The nanobody in this run covered two parts of its target, a bacterial DUF695 domain-containing protein: a largely hydrophobic helix at the start of the chain, and a stretch of β-sheet where acidic side chains lay beside aromatic ones.

Target sequence: MSFLSRLFDRSAPQPVQDQAVLIYLDGQGLPDEVYTDCDLMTLEEKLEYELGSGKLGVVDGNEVGPREITIFLYGADAEAMVRGIEPILREYPLCNGARVVVRRGAPGAELREFLVEA

Starting nanobody: QVQLQESGGGLVQPGGSLRLSCAASGSISRFLAVGWYRQAPGKQREPVAISASDGSTKYAEPVKGRFTISRDNAQNKVYLQMNSLKPEDTAVYYCWLLSPRGLRESWGQGTQVTVSS

Predicted structure:
Amino acid sequence: MSFLSRLFDRSAPQPVQDQAVLIYLDGQGLPDEVYTDCDLMTLEEKLEYELGSGKLGVVDGNEVGPREITIFLYGADAEAMVRGIEPILREYPLCNGARVVVRRGAPGAELREFLVEA
Amino acid sequence: QVQLQESGGGLVQPGGSLRLSCAASGSISRFLAVGWYRQAPGKQREPVAISASDGSTKYAEPVKGRFTISRDNAQNKVYLQMNSLKPEDTAVYYCWLLSPRGLRESWGQGTQVTVSS
Repeated sequence: MSFLSRLFDRSAPQPVQDQAVLIYLDGQGLPDEVYTDCDLMTLEEKLEYELGSGKLGVVDGNEVGPREITIFLYGADAEAMVRGIEPILREYPLCNGARVVVRRGAPGAELREFLVEA
Repeated sequence: QVQLQESGGGLVQPGGSLRLSCAASGSISRFLAVGWYRQAPGKQREPVAISASDGSTKYAEPVKGRFTISRDNAQNKVYLQMNSLKPEDTAVYYCWLLSPRGLRESWGQGTQVTVSS
């Protein structure tokens, strides 16, 4: 049964129950050269690598808004994901001033946040 | 939360046509699937047309041959061309996107399509 046939035969997918890390990048407030020189897809590849190519979690895309870009990470242990990606958050210029939201449970669980220091 | 903005709904006579549009806040070429669902009063939301990233499409049986899903990756838009509309097509139509790994879905607010004499 194909992927599309399964979608038609099933209810809509359930919300992700894994823990999550949401990275809210500054979409317009960084120096212009950061946006021209620092590629979002490269950032996602670096994050995926630090997540052990699926061992700690996965990058599930991004959303681009007028003022911010959101990157979605899901895995069994959000705090472990944060520890794994911390070097990328500190080093990649597109992450300067980003707001990181950590959800240590299913949707509705307690959140914590922090800002990436420059 | 993905920002999805639908347009193109309205009142139309049987046999008429409408084209729905959905503007997405991200690159739709990277989504695992994009599509349209609908919900008629008193019924569950159901898939109408889905386009997967591999180029495949699937339509609900009642709309095959009359509806066509398409996309414009450059403008991050998804379309539903609805021809030969029937009263039973009356519903709220929702744009729907499935994230690259399939772990997150996003819904538009819905646009009303009413097919009546």

Residues are numbered sequentially along each chain, not by an antibody scheme. All structures and binding outcomes here were computed, and none was measured.

The target's helix presented Phe3, Leu4, Leu7 and Phe8 to a broad face of the binder. The binder's third complementarity-determining loop, CDR3, met the sheet around the target's Asp60, Glu63, Phe72 and Tyr74. Each trial mutated the running best, initially the starting nanobody, and was compared with it.

## Trial 1: positions 32 and 99

Changing leucine 32 to serine and serine 99 to glutamate gave a large predicted loss. In CDR1, Leu32 had rested against the target's Phe3, while Ser99 in CDR3 had hydrogen-bonded to its Asp60. The variant could not be placed reliably. Lost hydrophobic contact or repulsion between two carboxylates could each be responsible.

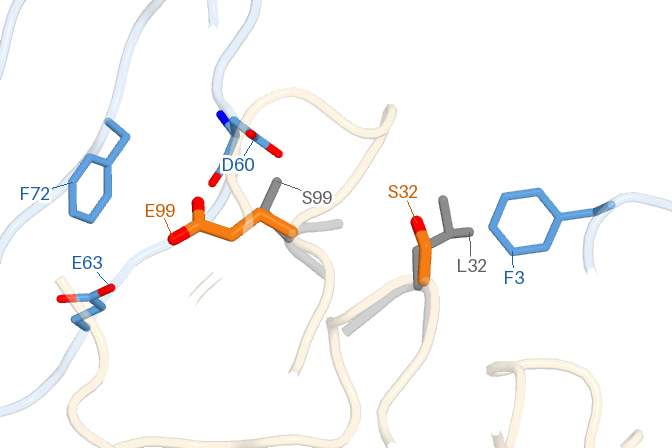
Leucine 32 to serine and serine 99 to glutamate, overlaid on the earlier pose near Phe3 and Asp60, with old side chains gray, new ones orange and target residues blue. Dashes in these pictures mark polar contacts in a single prediction; the text goes by what most predictions agree on, which may be fewer bonds.

## Trial 2: positions 52 and 105

Alanine 52 to valine with glutamate 105 to tyrosine brought a steep predicted loss and no trustworthy pose. Ala52 in CDR2 had touched the target's Leu4, whereas Glu105 in CDR3 had no steady partner. A branched valine may have crowded the helix, but the mutations were not separated.

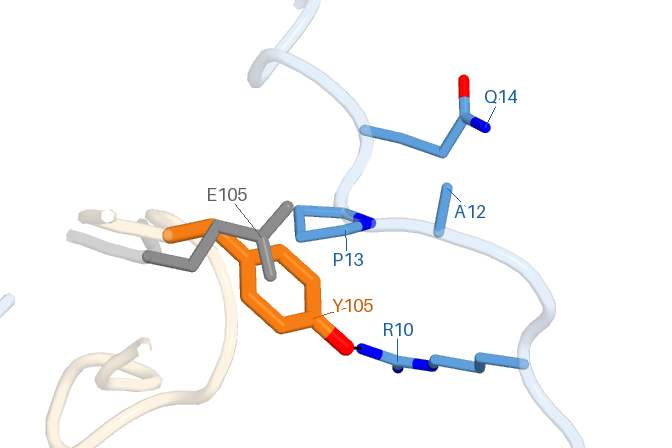
Glutamate 105 to tyrosine, near the target's Arg10, Pro13 and Gln14.

## Trial 3: position 26

Glycine 26 to arginine left predicted binding about the same. This CDR1 glycine had made no steady contact, and the arginine only brushed the target's Glu63 and Glu68. Opposite charges nearby did not produce a salt bridge, and the starting design stayed.

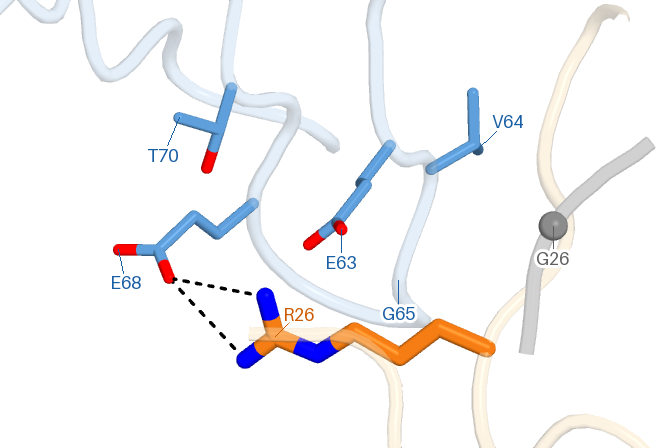
Glycine 26 to arginine, with the old binder overlaid on the new pose, near the target's Glu63 and Glu68.

## Trial 4: position 106

Serine 106 to arginine produced a predicted gain. The short CDR3 serine had scarcely reached the target's Glu63, but the long, positive arginine formed a salt bridge with it, the likely source of the improvement. The binder's Phe31 also settled against Glu63. This variant became the running best.

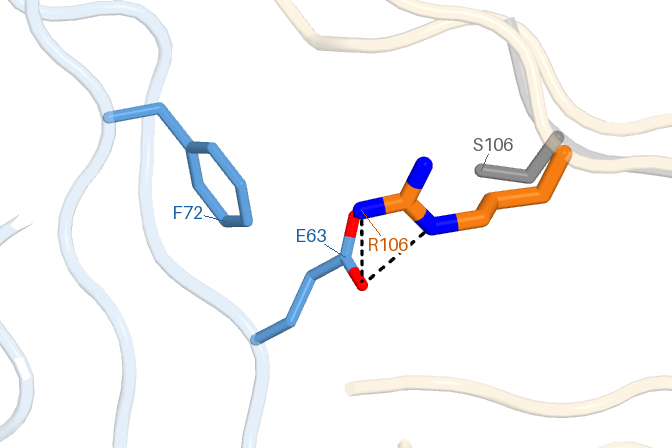
Serine 106 to arginine, beside the target's Glu63 and Phe72.

## Trial 5: position 57

Threonine 57 to leucine made no appreciable predicted difference. Both side chains merely grazed the target's Leu4 from CDR2, so the extra hydrophobic surface apparently went unused. Elsewhere, the binder's Tyr37 and Glu105 lost the running best's hydrogen bond and salt bridge to the target's Arg10, without evident cost.

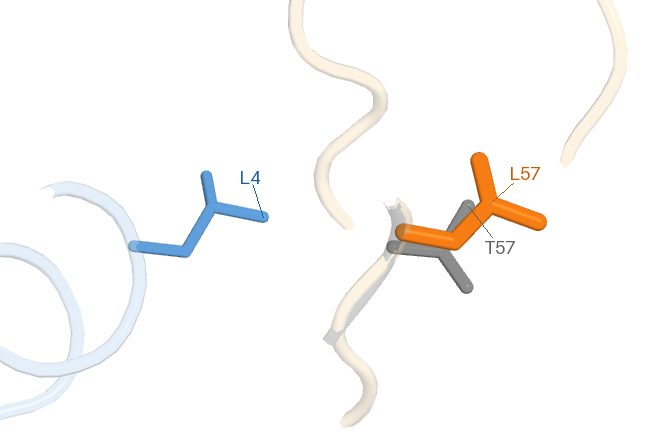
Threonine 57 to leucine, near the target's Leu4.

## Trial 6: position 31

With phenylalanine 31 changed to leucine, the prediction held level. The CDR1 ring had leaned on the target's Glu63, while leucine found no lasting contact. That ring contact therefore probably contributed little to the earlier gain.

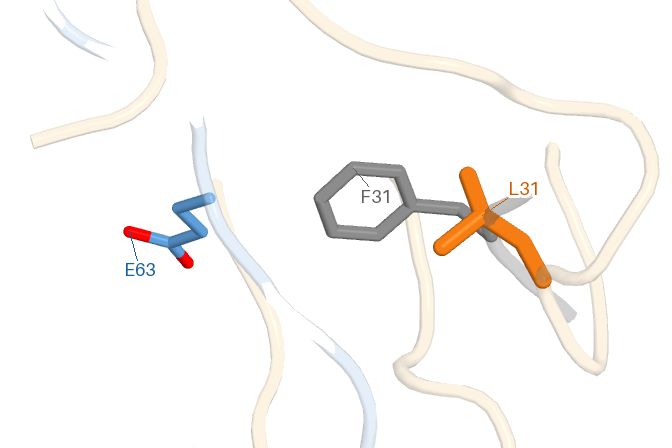
Phenylalanine 31 to leucine, near the target's Glu63.

## Trial 7: positions 101 and 103

A large predicted loss followed arginine 101 to isoleucine and leucine 103 to valine, both in CDR3. Arg101 had formed a salt bridge with the target's Glu48 and hydrogen bonds with its Val59 and Asp60, and Leu103 had lain against its Tyr74. No dependable pose emerged. Both replacements branch close to the backbone, which may have disturbed the loop's fit along the strand.

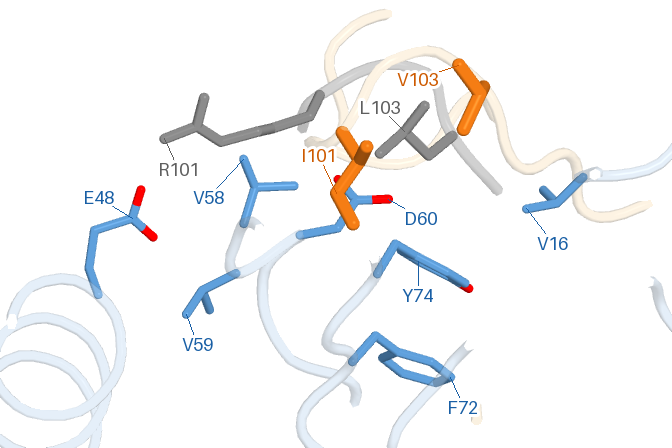
Arginine 101 to isoleucine and leucine 103 to valine, overlaid on the earlier pose near the target's Glu48, Asp60 and Tyr74.

## Trial 8: positions 101 and 105

Arginine 101 to histidine with glutamate 105 to lysine was predicted to be roughly neutral. Histidine gave up the salt bridge to the target's Glu48 but kept the packing against Val58 and Asp60 and the hydrogen bonds to Val59 and Asp60. Lys105 lost the bridge to the target's Arg10 and only skimmed Gln14. Unless other shifts compensated, such as the binder's Ala60 meeting the target's Phe8, neither bridge was essential.

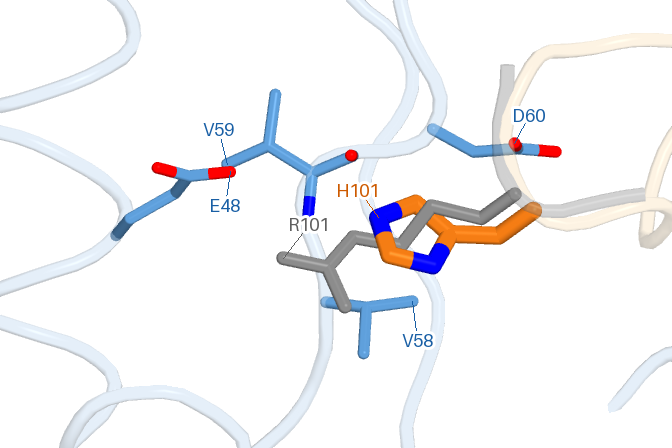
Arginine 101 to histidine, among the target's Glu48, Val58, Val59 and Asp60.

## Trial 9: position 58

Lysine 58 to methionine yielded neither a predicted gain nor a loss. Both CDR2 side chains lay across the target's Leu4, Ser5 and Phe8. Lysine's hydrocarbon stem, which methionine resembles, seemed to matter more here than its charge.

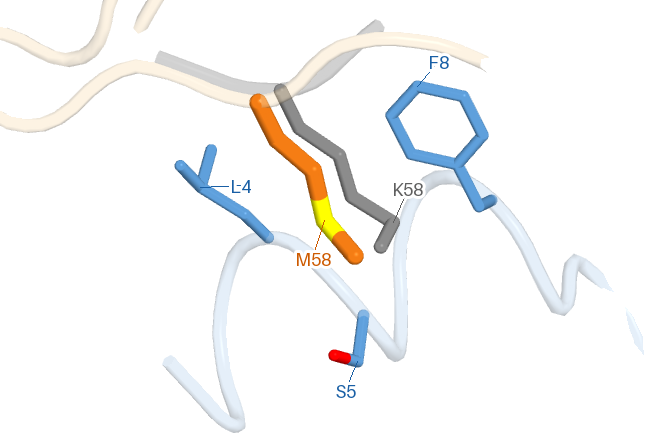
Lysine 58 to methionine, against the target's Leu4, Ser5 and Phe8.

## Trial 10: positions 56 and 103

Serine 56 to arginine and leucine 103 to asparagine together caused a heavy predicted loss, leaving the pose uncertain. Ser56 in CDR2 had made only glancing contact with the target's Leu4. Polar asparagine may have been a poor substitute for Leu103 against the target's Tyr74, though the bulky new arginine could also have interfered.

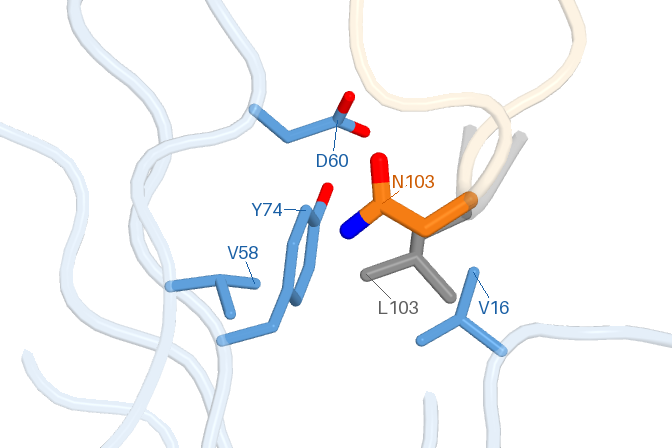
Leucine 103 to asparagine, overlaid on the earlier pose near the target's Val58, Asp60 and Tyr74.

## Trial 11: position 104

Arginine 104 to tyrosine alone gave a large predicted loss, with no credible placement. This CDR3 arginine had bridged the target's Asp60 and Glu63, hydrogen-bonded to the Asp60 backbone and rested on Phe72. Tyrosine could in principle pack against a ring, but had no positive charge to offer the two carboxylates.

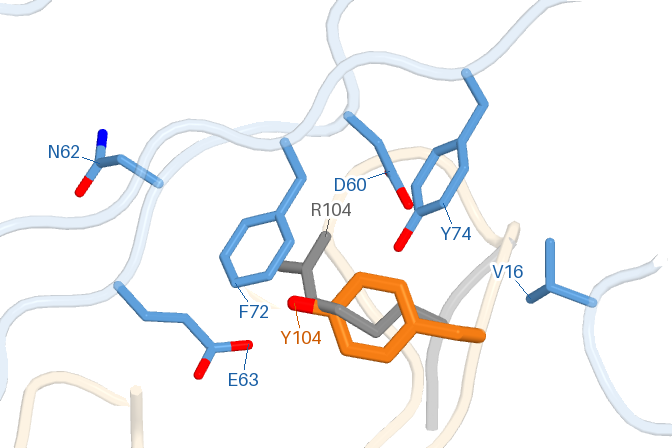
Arginine 104 to tyrosine, overlaid on the earlier pose near the target's Asp60, Glu63 and Phe72.

## Trial 12: position 105

Predicted binding was essentially unchanged by glutamate 105 to glutamine. The neutral amide traded the salt bridge with the target's Arg10 for packing and a hydrogen bond to the backbone of Pro13. The binder's Tyr37 also let go of Arg10, again suggesting that contacts to this target loop were optional.

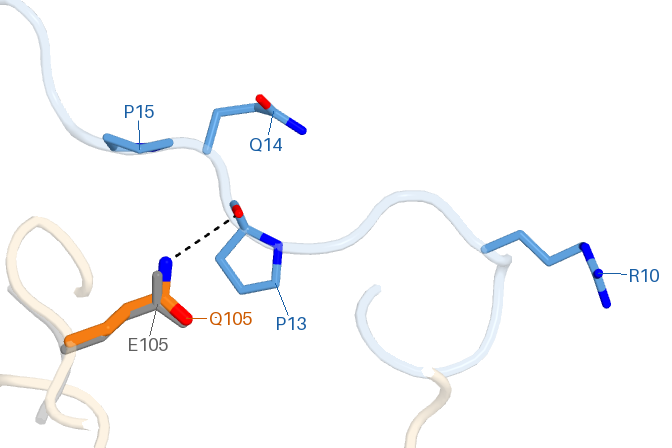
Glutamate 105 to glutamine, near the target's Arg10 and Pro13.

## Trial 13: positions 26 and 57

Glycine 26 to glutamate with threonine 57 to serine gave a predicted gain. Glycine had only just reached the target's Val64, whereas Glu26 nestled against Glu63 and Val64 and hydrogen-bonded to the Val64 backbone. Position 57 still grazed the target's Leu4, and the binder's Phe31 left Glu63. The new contacts may have outweighed the like charges of Glu26 and Glu63, but neither mutation was tested alone. Both were carried into the running best.

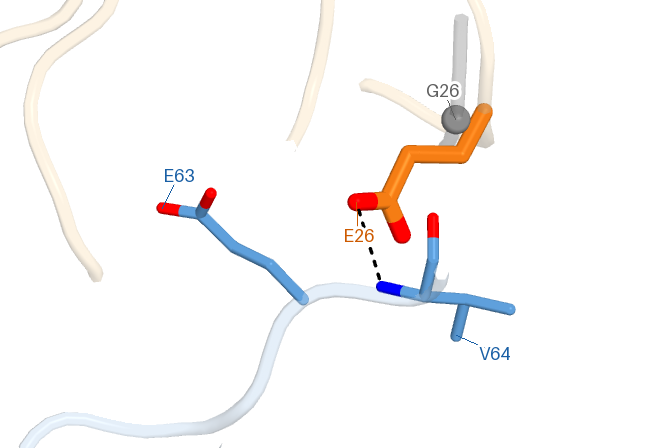
Glycine 26 to glutamate, beside the target's Glu63 and Val64.

## Trial 14: positions 32 and 57

Leucine 32 to valine and serine 57 to leucine scarcely moved the prediction. Valine preserved the contact with the target's Phe3, suggesting that a smaller hydrophobic side chain sufficed. Position 57 remained marginal to the target's Leu4, and the running best stood.

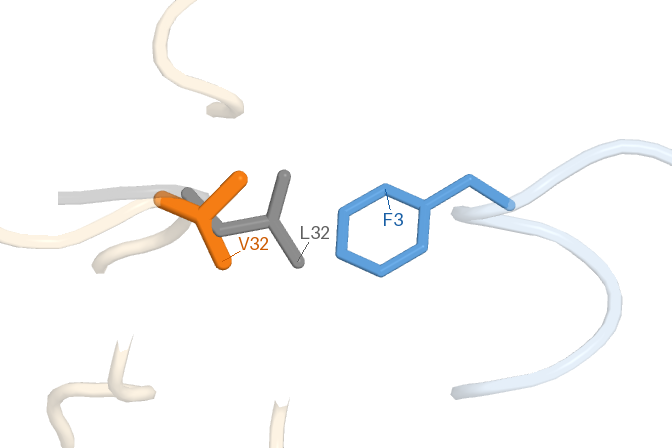
Leucine 32 to valine, against the target's Phe3.

## Trial 15: positions 99 and 101

Serine 99 to isoleucine with arginine 101 to histidine led to a large predicted loss and an unreliable pose. Ser99 had hydrogen-bonded to the target's Asp60, and Arg101 had bridged to its Glu48. Since His101 had been tolerated in a different combination, suspicion fell on isoleucine, which is bulkier than serine and lacks its hydroxyl.

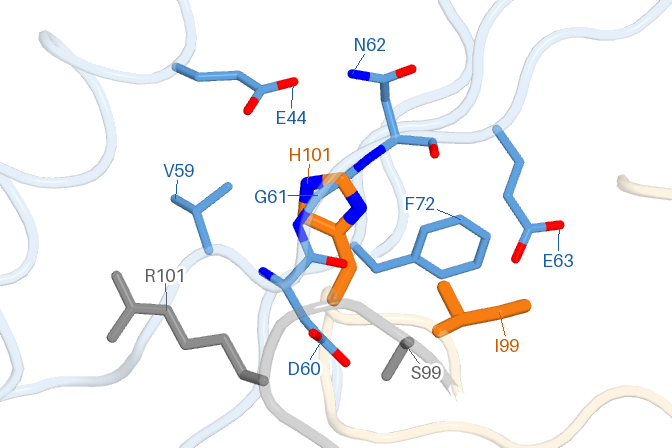
Serine 99 to isoleucine and arginine 101 to histidine, overlaid on the earlier pose near the target's Asp60 and Glu63.

## Trial 16: positions 99 and 100

The predicted loss from serine 99 to tyrosine and proline 100 to glycine was severe, and no convincing complex formed. Both original residues had contacted the target's Asp60. Tyrosine's hydroxyl sits much farther out than serine's, and glycine removes proline's rigidity, so either might have unsettled CDR3.

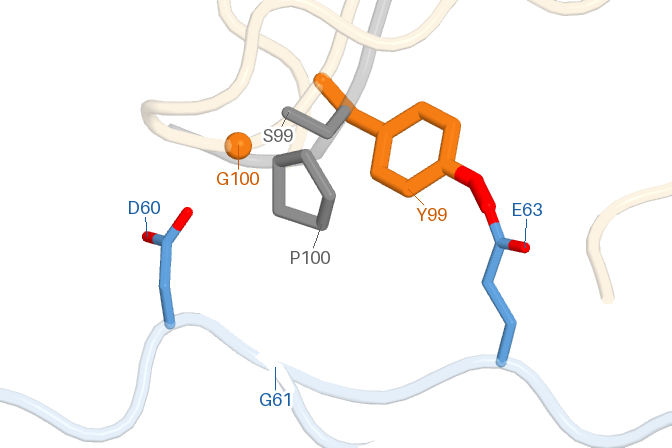
Serine 99 to tyrosine and proline 100 to glycine, near the target's Asp60, Gly61 and Glu63.

## Trial 17: positions 103 and 104

Leucine 103 to isoleucine with arginine 104 to histidine resulted in a large predicted loss, with the binder's position unresolved. Leu103 had touched the target's Tyr74 and made backbone hydrogen bonds to its Gln17 and Asp60. Shorter and mostly neutral, histidine probably could not span Asp60 and Glu63 as Arg104 had, although isoleucine may have contributed.

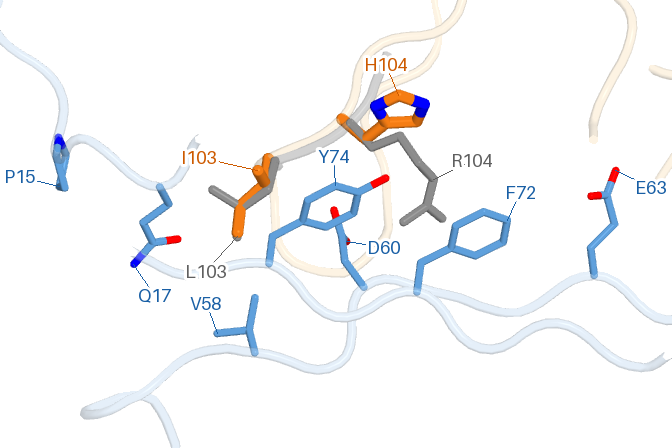
Leucine 103 to isoleucine and arginine 104 to histidine, near the target's Asp60, Glu63, Phe72 and Tyr74.

## Trial 18: position 104

Arginine 104 to isoleucine also incurred a large predicted loss and lacked a reliable pose. Isoleucine could supply neither the salt bridges to the target's Asp60 and Glu63 nor the side-chain hydrogen bond. Hydrophobicity near the target's Phe72 was apparently not enough.

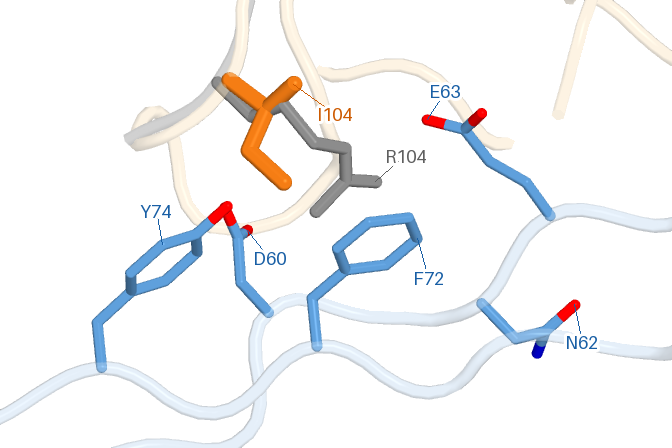
Arginine 104 to isoleucine, overlaid on the earlier pose near the target's Asp60, Glu63 and Phe72.

## What the predictions favored

The best design came from trial 13 and carried serine 106 to arginine, glycine 26 to glutamate and threonine 57 to serine. It had a confidently modelled interface and a large predicted gain over the start.

Final nanobody: QVQLQESGGGLVQPGGSLRLSCAASESISRFLAVGWYRQAPGKQREPVAISASDGSSKYAEPVKGRFTISRDNAQNKVYLQMNSLKPEDTAVYYCWLLSPRGLRERWGQGTQVTVSS

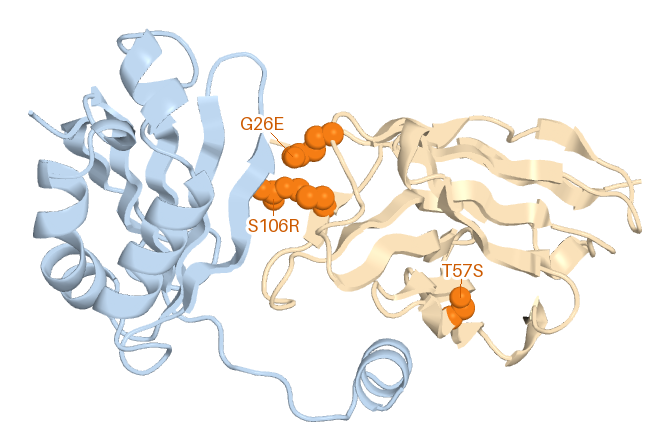
The final complex, with the target pale blue, the binder pale orange and side chains that differ from the start as orange spheres.

The predictions favored long, positive side chains reaching the target's Asp60 and Glu63. The binder's Arg104 tolerated none of its tested replacements, and Arg106 added a further salt bridge. They also favored keeping the small hydroxyl of Ser99, the rigid Pro100 and the hydrophobic Leu103, though these were only mutated in pairs. Glu26 with Ser57 was preferred at the periphery.

Against the target's helix, the favored designs kept nonpolar surface from the binder's Leu32, Pro47, Ile50, Ala52, Trp96, Leu98 and the stem of Lys58. Positions 31, 57, 58 and 105 allowed some latitude. The changes to avoid, by these predictions, were those that removed the positive charge at 104 or disturbed CDR3's hold on the target's Asp60.